# Minibinder design against LptE

The target is the LPS-assembly lipoprotein LptE from Pseudomonadota.

Target sequence: MRILTVLALSLLTVACGFQLRGEAQLPAFMERTLIVSGDQSSPFLRELERLLEANGVEVETRPGESQAELVIVSERLRREPLTIAGDARVREFVLIFELTLSLSDPDGVLRIDRETLRLTRDYSFDEQEILAATREEEFLRSDLRQAMATRVLRRLEGLGET

Starting minibinder: SNGFFSEEEQERMTETFKKQFPEDMERQRERRRRERGEPPQTDEEYLEEYEREFEKEFALFQEIFFGQ

Backbone model:
Amino acid sequence: MRILTVLALSLLTVACGFQLRGEAQLPAFMERTLIVSGDQSSPFLRELERLLEANGVEVETRPGESQAELVIVSERLRREPLTIAGDARVREFVLIFELTLSLSDPDGVLRIDRETLRLTRDYSFDEQEILAATREEEFLRSDLRQAMATRVLRRLEGLGET
Amino acid sequence: SNGFFSEEEQERMTETFKKQFPEDMERQRERRRRERGEPPQTDEEYLEEYEREFEKEFALFQEIFFGQ
């Protein structure tokens, strides 16, 4: 009896945890949001727009009334060497995606003030498999863009909890 | 990464890319014919695809390893 009771309680706690994390909730003031960026053709911007729209935000393309304003102050995706082999050959790299953003509500109140988010991915470079290495880095760049869009979404959710 | 590789390393990496790319394109053409039963690509259709994909992937390779 006690073993079955403990097992049943454990199953219940797992189920509760999953229910609590089942839905993203963005601040209501973002219902209509203008995104301002110096690069409107950015692949990251397209991914962020898609993700915000999937979560109930009407993404605006022109200034208007009753809009939150999300400013992409800068976005930068670069590669740096992580290690150098003893013979001076680079074998590992880190991709670094840094995003600086600000957010104003429709009344012009600054809710996020030039905050920088940073994500990285490591990968190994094999000079003898250069075509594969090229494709691997392109995959990782796409993965970083998606991960950063999700990171922004989570940051915005944190505003809604206050 | 521009300047991270010597001129000799850049040349070697470029030659390796140029050797591997046509081999990969030929493998893809063979796989499509063998596995999918698709009508054969004409030589002209293959050349057009080859030139398009090479231009795209070679530019990416140069950006990634030789910088911008």

All structures and changes in binding described here are predictions, not measurements.

## Helix 2 and the contacts around L131

Computationally, the mutant carrying E63L binds comparably to the reference, the best design so far and at this point the starting one. Position 63, in the binder's helix 2, makes no lasting contact with LptE as either glutamate or leucine, which probably explains the indifference.

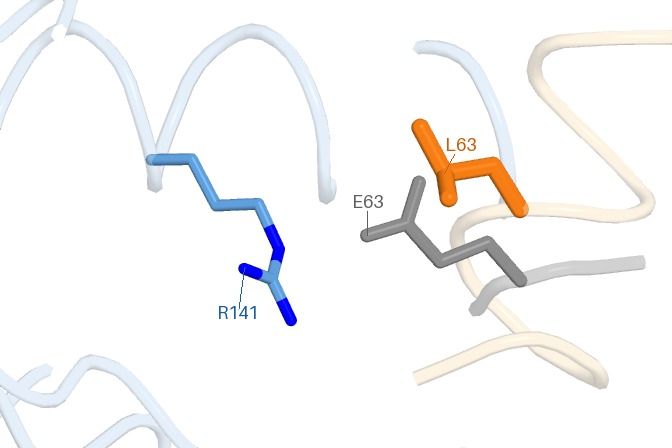
E63L near the target's R141, with the old side chain in gray, the new one in orange and target residues in blue. Each close-up shows one of several predicted models, with close polar atoms joined by dashes; the description keeps to bonds found in a majority of the models.

In the E57K mutant, the predicted interaction is greatly weakened. E57, also in helix 2, forms a salt bridge with the target's R135, whereas the mutant has no reliably placed complex. Lysine presumably turns that attraction into repulsion.

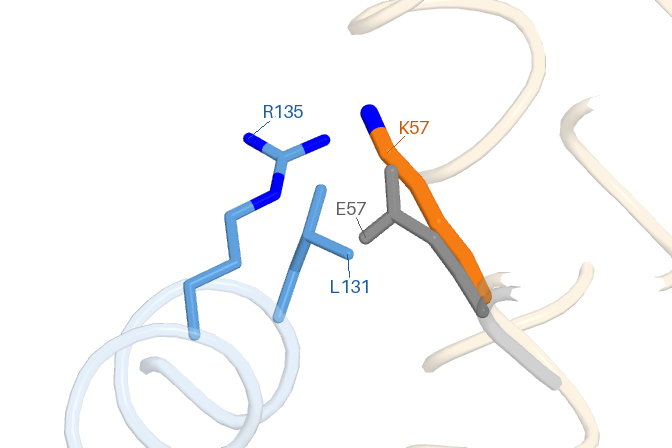
E57K overlaid on the reference pose, with the target's L131 and R135.

The short version for F17N: likely much worse binding. F17, in helix 1, rests against the target's I130 and L131, and no dependable binding mode emerges with asparagine. A small polar amide is probably a poor partner for these two hydrophobic side chains.

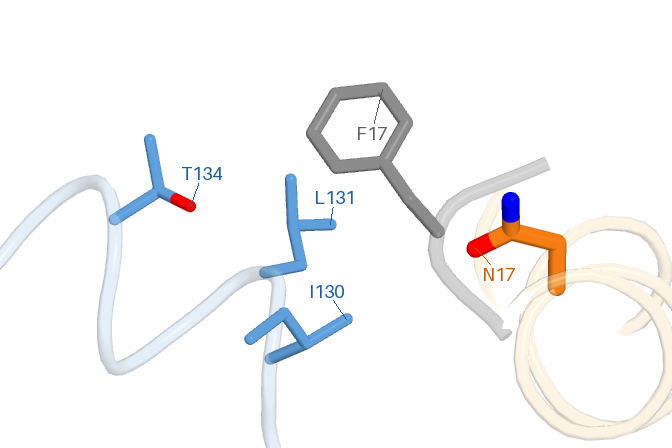
F17N overlaid on the reference pose, with the target's I130, L131 and T134.

Swapping in F17L+Q28M is expected to leave a weaker binder. L17 still touches the target's I130 and L131, while position 28 in helix 1 loses its faint contact with R135. In the binder, E57 gains contact with LptE's L131 and I64 with E138, but F65 comes away from I130. Leucine may fill the space less well than phenylalanine, though the two substitutions cannot be separated here.

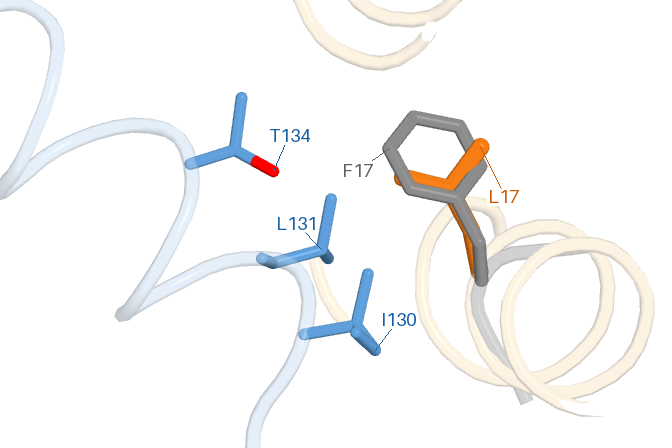
F17L beside the target's I130, L131 and T134.

The mutant carrying E63P+I64V is computed to bind less well than the reference. P63 makes no stable contact, and V64 keeps isoleucine's backbone hydrogen bond to the target's R79 and its contact with E137. The binder's F4 picks up R79, while its L60 loses T134. Proline could distort helix 2 and valine offers less surface, so either may contribute.

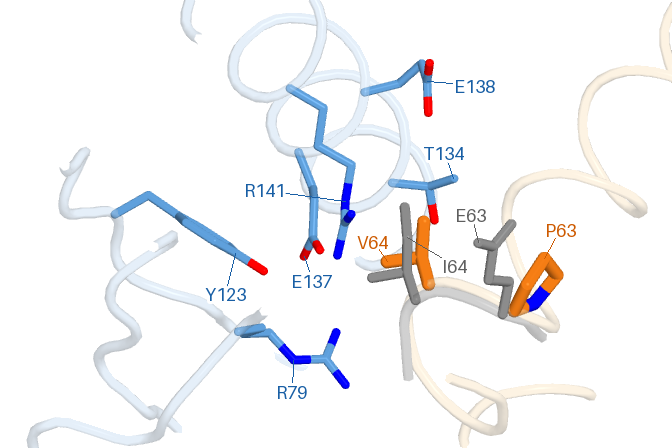
E63P+I64V with the target's R79, Y123, T134, E137, E138 and R141.

In the Q28K mutant, the modelled interaction is preserved. Q28 only grazes the target's R135, and lysine puts a like charge near it. This position seems peripheral enough to tolerate the mismatch, but with no gain the reference stays.

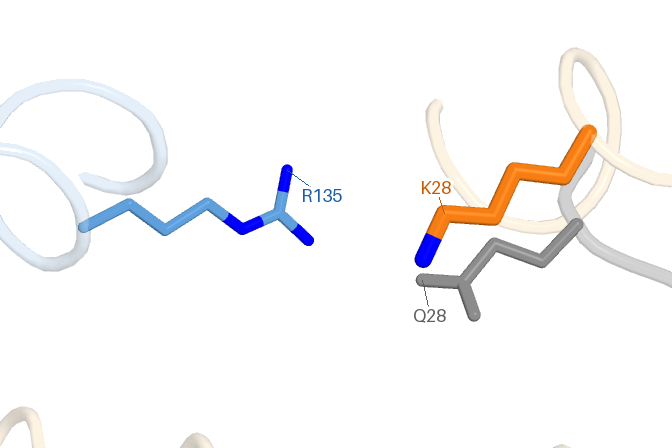
Q28K beside the target's R135.

The short version for F65V: likely no change in binding. F65, in helix 2, lies against the target's F125, I130, A133 and T134, whereas valine just brushes F125. The contacts do not explain why so much packing can go at no apparent cost.

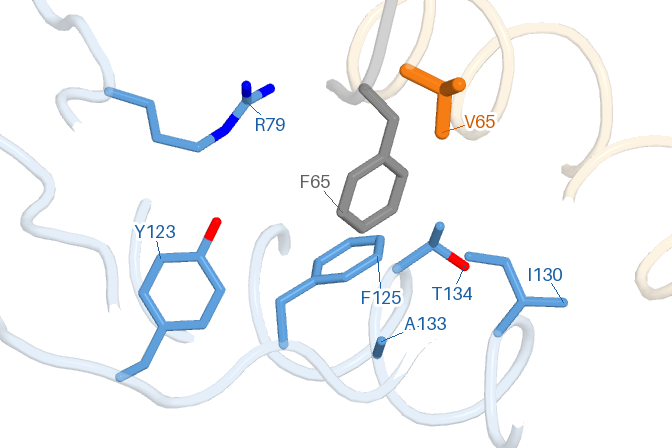
F65V with the target's R79, Y123, F125, I130, A133 and T134.

## The E127 loop and the helix that follows it

Swapping in M13Y is predicted to leave a far weaker binder. M13, in helix 1, fits against the target's F125, E127 and I130, and with tyrosine the binder's placement becomes uncertain. The site may need a flexible, nonpolar chain rather than a rigid ring.

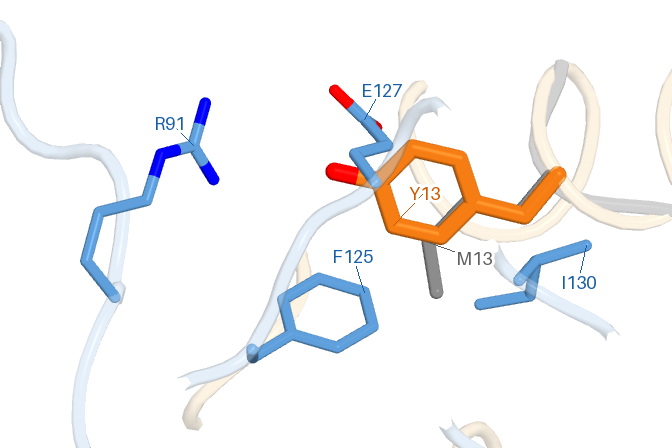
M13Y overlaid on the reference pose, with the target's R91, F125, E127 and I130.

Computationally, the mutant carrying R12S+E57R binds much less well than the reference. It removes the binder's side of two salt bridges, R12 in helix 1 to the target's E127 and E57 to R135, and yields no trustworthy complex. Given E57K, the charge reversal could be enough, so the cost of R12S alone is unknown.

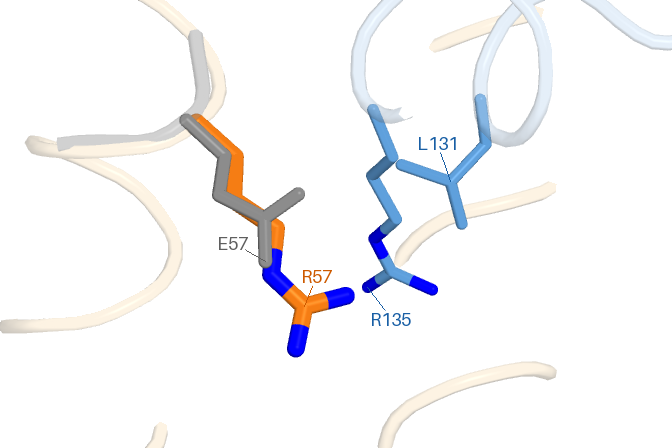
E57R overlaid on the reference pose, with the target's L131 and R135.

In the L60T mutant, the interaction is predicted to hold. L60, in helix 2, sits against the target's T134 and E138, which threonine hardly reaches. The binder's I64 gains contact with E138 and may compensate.

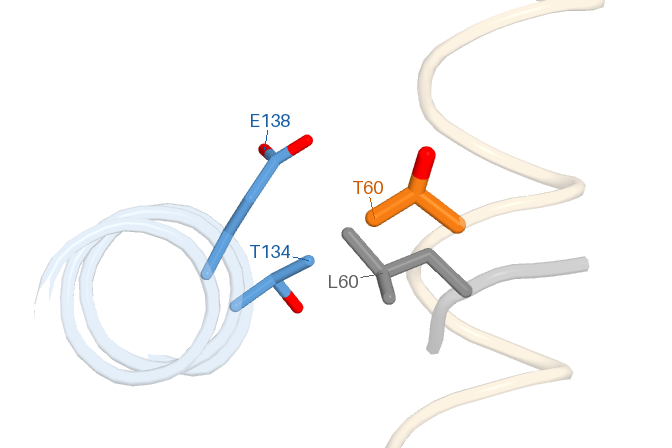
L60T beside the target's T134 and E138.

The short version for M13H+T16V: likely far worse binding. Both helix 1 residues touch the target's I130 in the reference, with M13 also reaching F125 and E127, but the mutant cannot be placed with confidence. As with M13Y, a polar ring at 13 may fit badly, although T16V could share the blame.

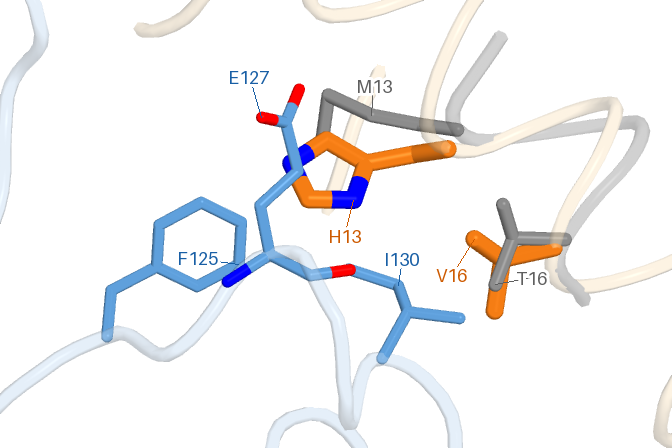
M13H+T16V overlaid on the reference pose, with the target's F125, E127 and I130.

Swapping in E9Q is expected to make a stronger binder. E9, in helix 1, only skims the target's R89 and E127, whereas glutamine hydrogen-bonds to E127. Replacing an acid with a neutral donor plausibly turns a repulsive encounter into a useful one. The binder's T16 also gains contact with LptE's Q128, while M13 loses F125. This mutant becomes the reference, and E9Q is carried forward.

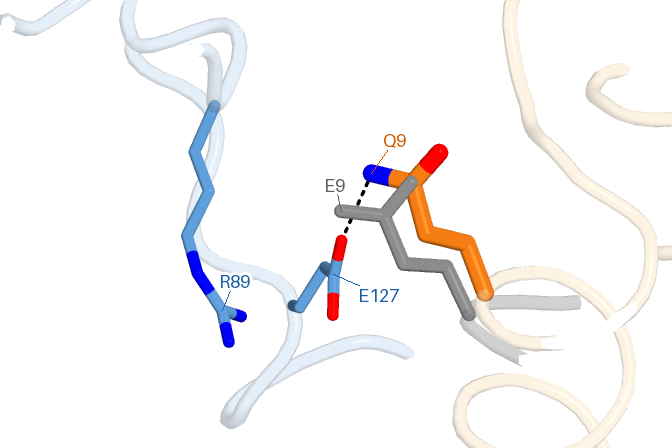
E9Q beside the target's R89 and E127.

## R135, the loop backbone and the strand edge

The mutant carrying D24Y is computed to bind less well than the new reference. D24, in helix 1, touches the target's L131 and forms a salt bridge with R135. Tyrosine keeps only the L131 contact, and the binder's Q20 stops packing against that residue. The missing charge is a likely cause.

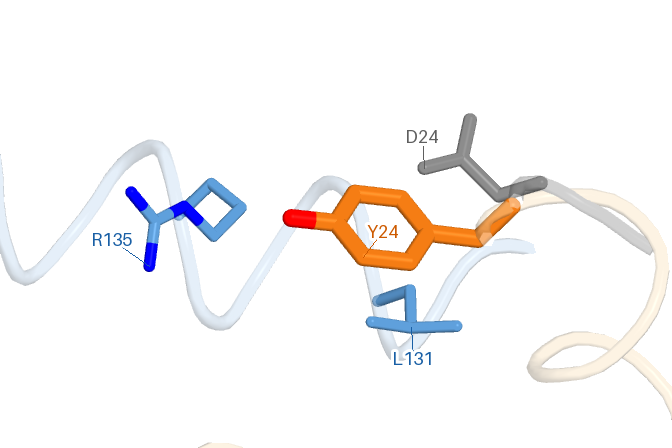
D24Y beside the target's L131 and R135.

In the F4M+L60R mutant, predicted binding is unchanged. In the binder's N-terminal loop, M4 keeps phenylalanine's contact with the target's P81 and adds F93, both on strands. R60 gives up T134 but stays against E138, now with a salt bridge. The new contacts bring no net gain, and neither substitution is kept.

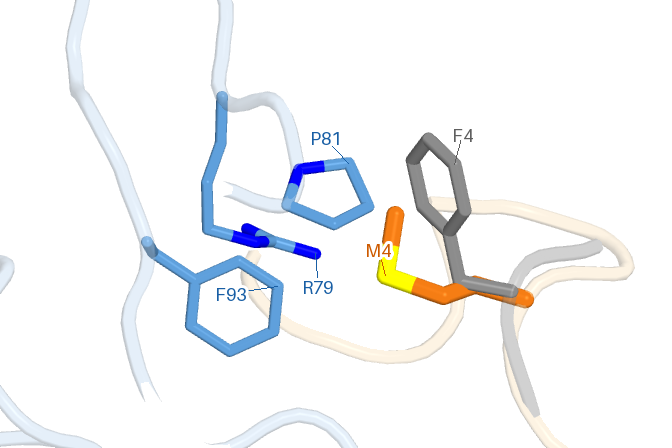
F4M with the target's R79, P81 and F93.

The short version for F17A: likely worse binding. Alanine still touches the target's I130 but no longer reaches L131, which the binder's F21 now contacts. The binder also loses Q20's packing on L131, F65's on I130 and the salt bridge from E57 to R135. The large ring at 17 therefore seems to support the surrounding interface as well as making its own contacts.

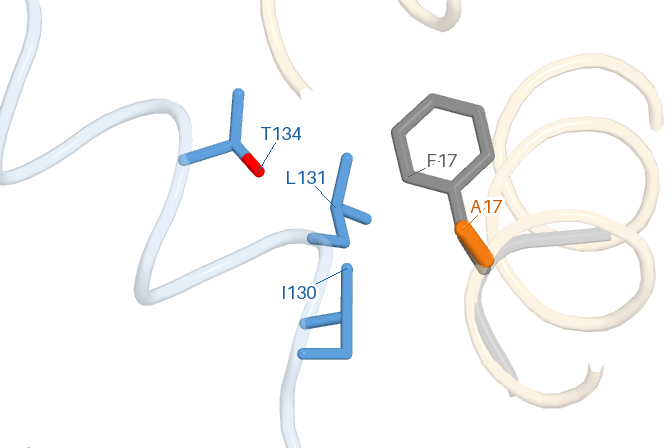
F17A beside the target's I130, L131 and T134.

Swapping in D24N is predicted to leave a weaker binder. Asparagine keeps the contact with the target's L131, but the salt bridge to R135 becomes a neutral hydrogen bond. Since the shape scarcely changes, this result and D24Y together suggest that the negative charge itself matters.

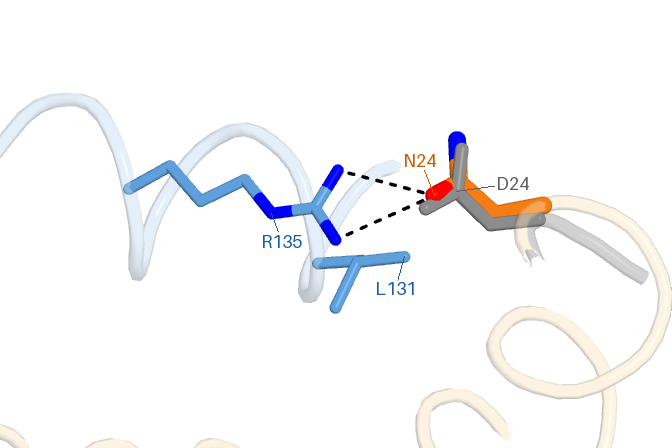
D24N beside the target's L131 and R135.

Computationally, the mutant carrying Q20Y binds far less well than the reference. Q20, in helix 1, hydrogen-bonds to the target's backbone at Q128, I130 and L131 and also lies against L131. Tyrosine makes only glancing contact with Q128 and L131, the binder shifts, and its M13 loses I130. The ring probably cannot fit where the amide meets the backbone.

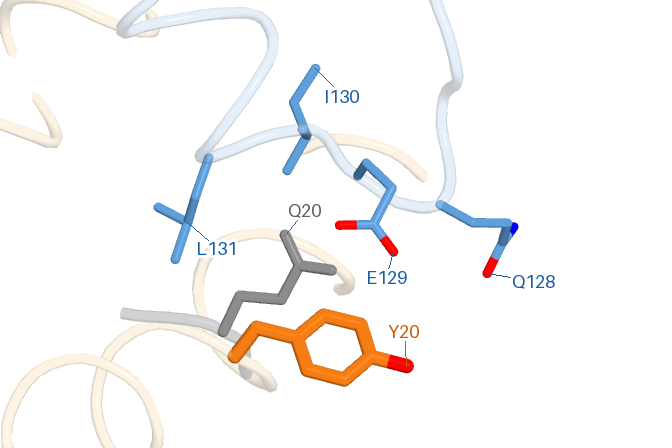
Q20Y with the target's Q128, E129, I130 and L131.

In the F4D+I64L mutant, the predicted interaction is strengthened. D4 trades the contact with the target's P81 for a salt bridge to R79 and a backbone hydrogen bond to R91. L64 keeps its own backbone bond to R79 and extends its packing from E137 to T134, E138 and R141. The binder's R12 also settles against E127, and M13 regains F125. Both the charge pairing and the broader packing could help, but neither substitution is tested alone. Both are carried into the new reference.

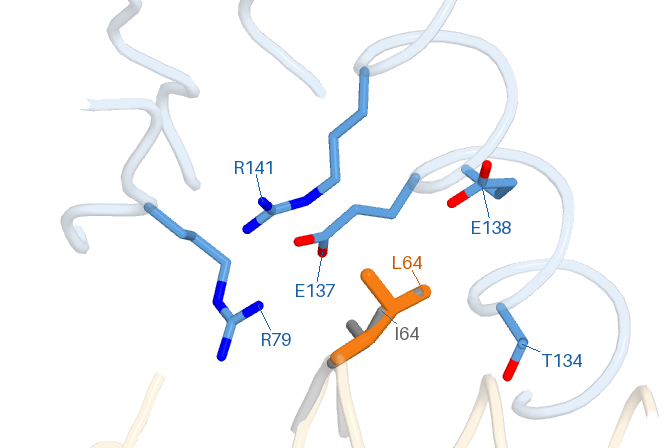
I64L with the target's R79, T134, E137, E138 and R141.

The short version for Q20N+Q28R: likely no change in binding. The shorter N20 still touches the target's L131 and bonds to the Q128 backbone, but loses the bonds to I130 and L131. R28 puts a like charge near R135, as K28 does. The binder also loses R12's packing on E127 and F65's on I130. Part of the amide network may be enough, and the reference stays.

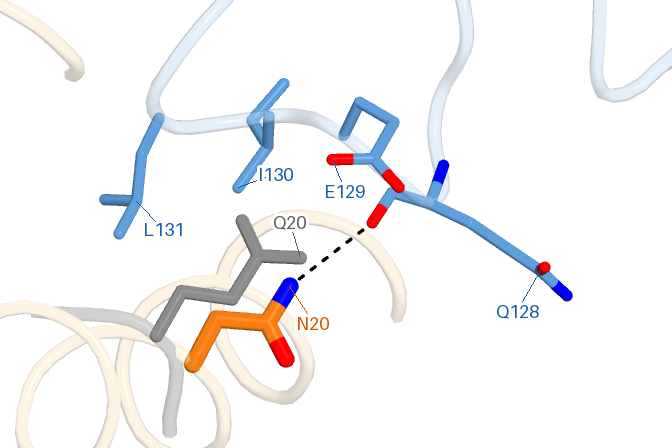
Q20N with the target's Q128, E129, I130 and L131.

## The overall interface

The best design carries F4D+E9Q+I64L and is predicted to bind far better than the starting minibinder, with a confidently modelled interface.

Final sequence: SNGDFSEEQQERMTETFKKQFPEDMERQRERRRRERGEPPQTDEEYLEEYEREFEKEFALFQELFFGQ

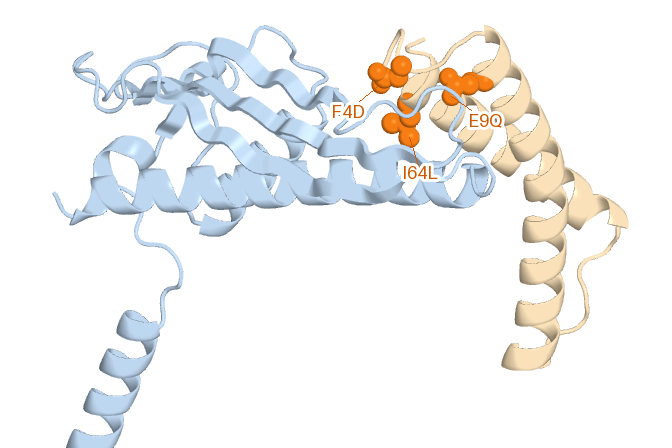
The final complex, with LptE in pale blue, the binder in pale orange and side chains that differ from the start as orange spheres.

The predictions favor a binder that covers LptE's hydrophobic F125, I130 and L131 and pairs with the charges around them. The core wants a flexible, nonpolar methionine at binder position 13, a large hydrophobic ring at 17 and an amide at 20 to meet the target's backbone. The target's R135 wants acids at both 24 and 57.

Near the target's E127, the best design keeps R12 as a salt-bridge partner, and glutamine is preferred to glutamate at 9, although its hydrogen bond is not among the final model's main contacts. Aspartate at 4, facing R79, and leucine at 64, along the target's helix, are favored as a pair. Binder positions 28, 60, 63 and 65 each tolerate some change, with no predicted gain.

The models argue against polar rings at 13, small or polar residues at 17, a bulky ring at 20, neutral residues at 24 and positive charge at 57. Proline at 63 combined with valine at 64 is also disfavored.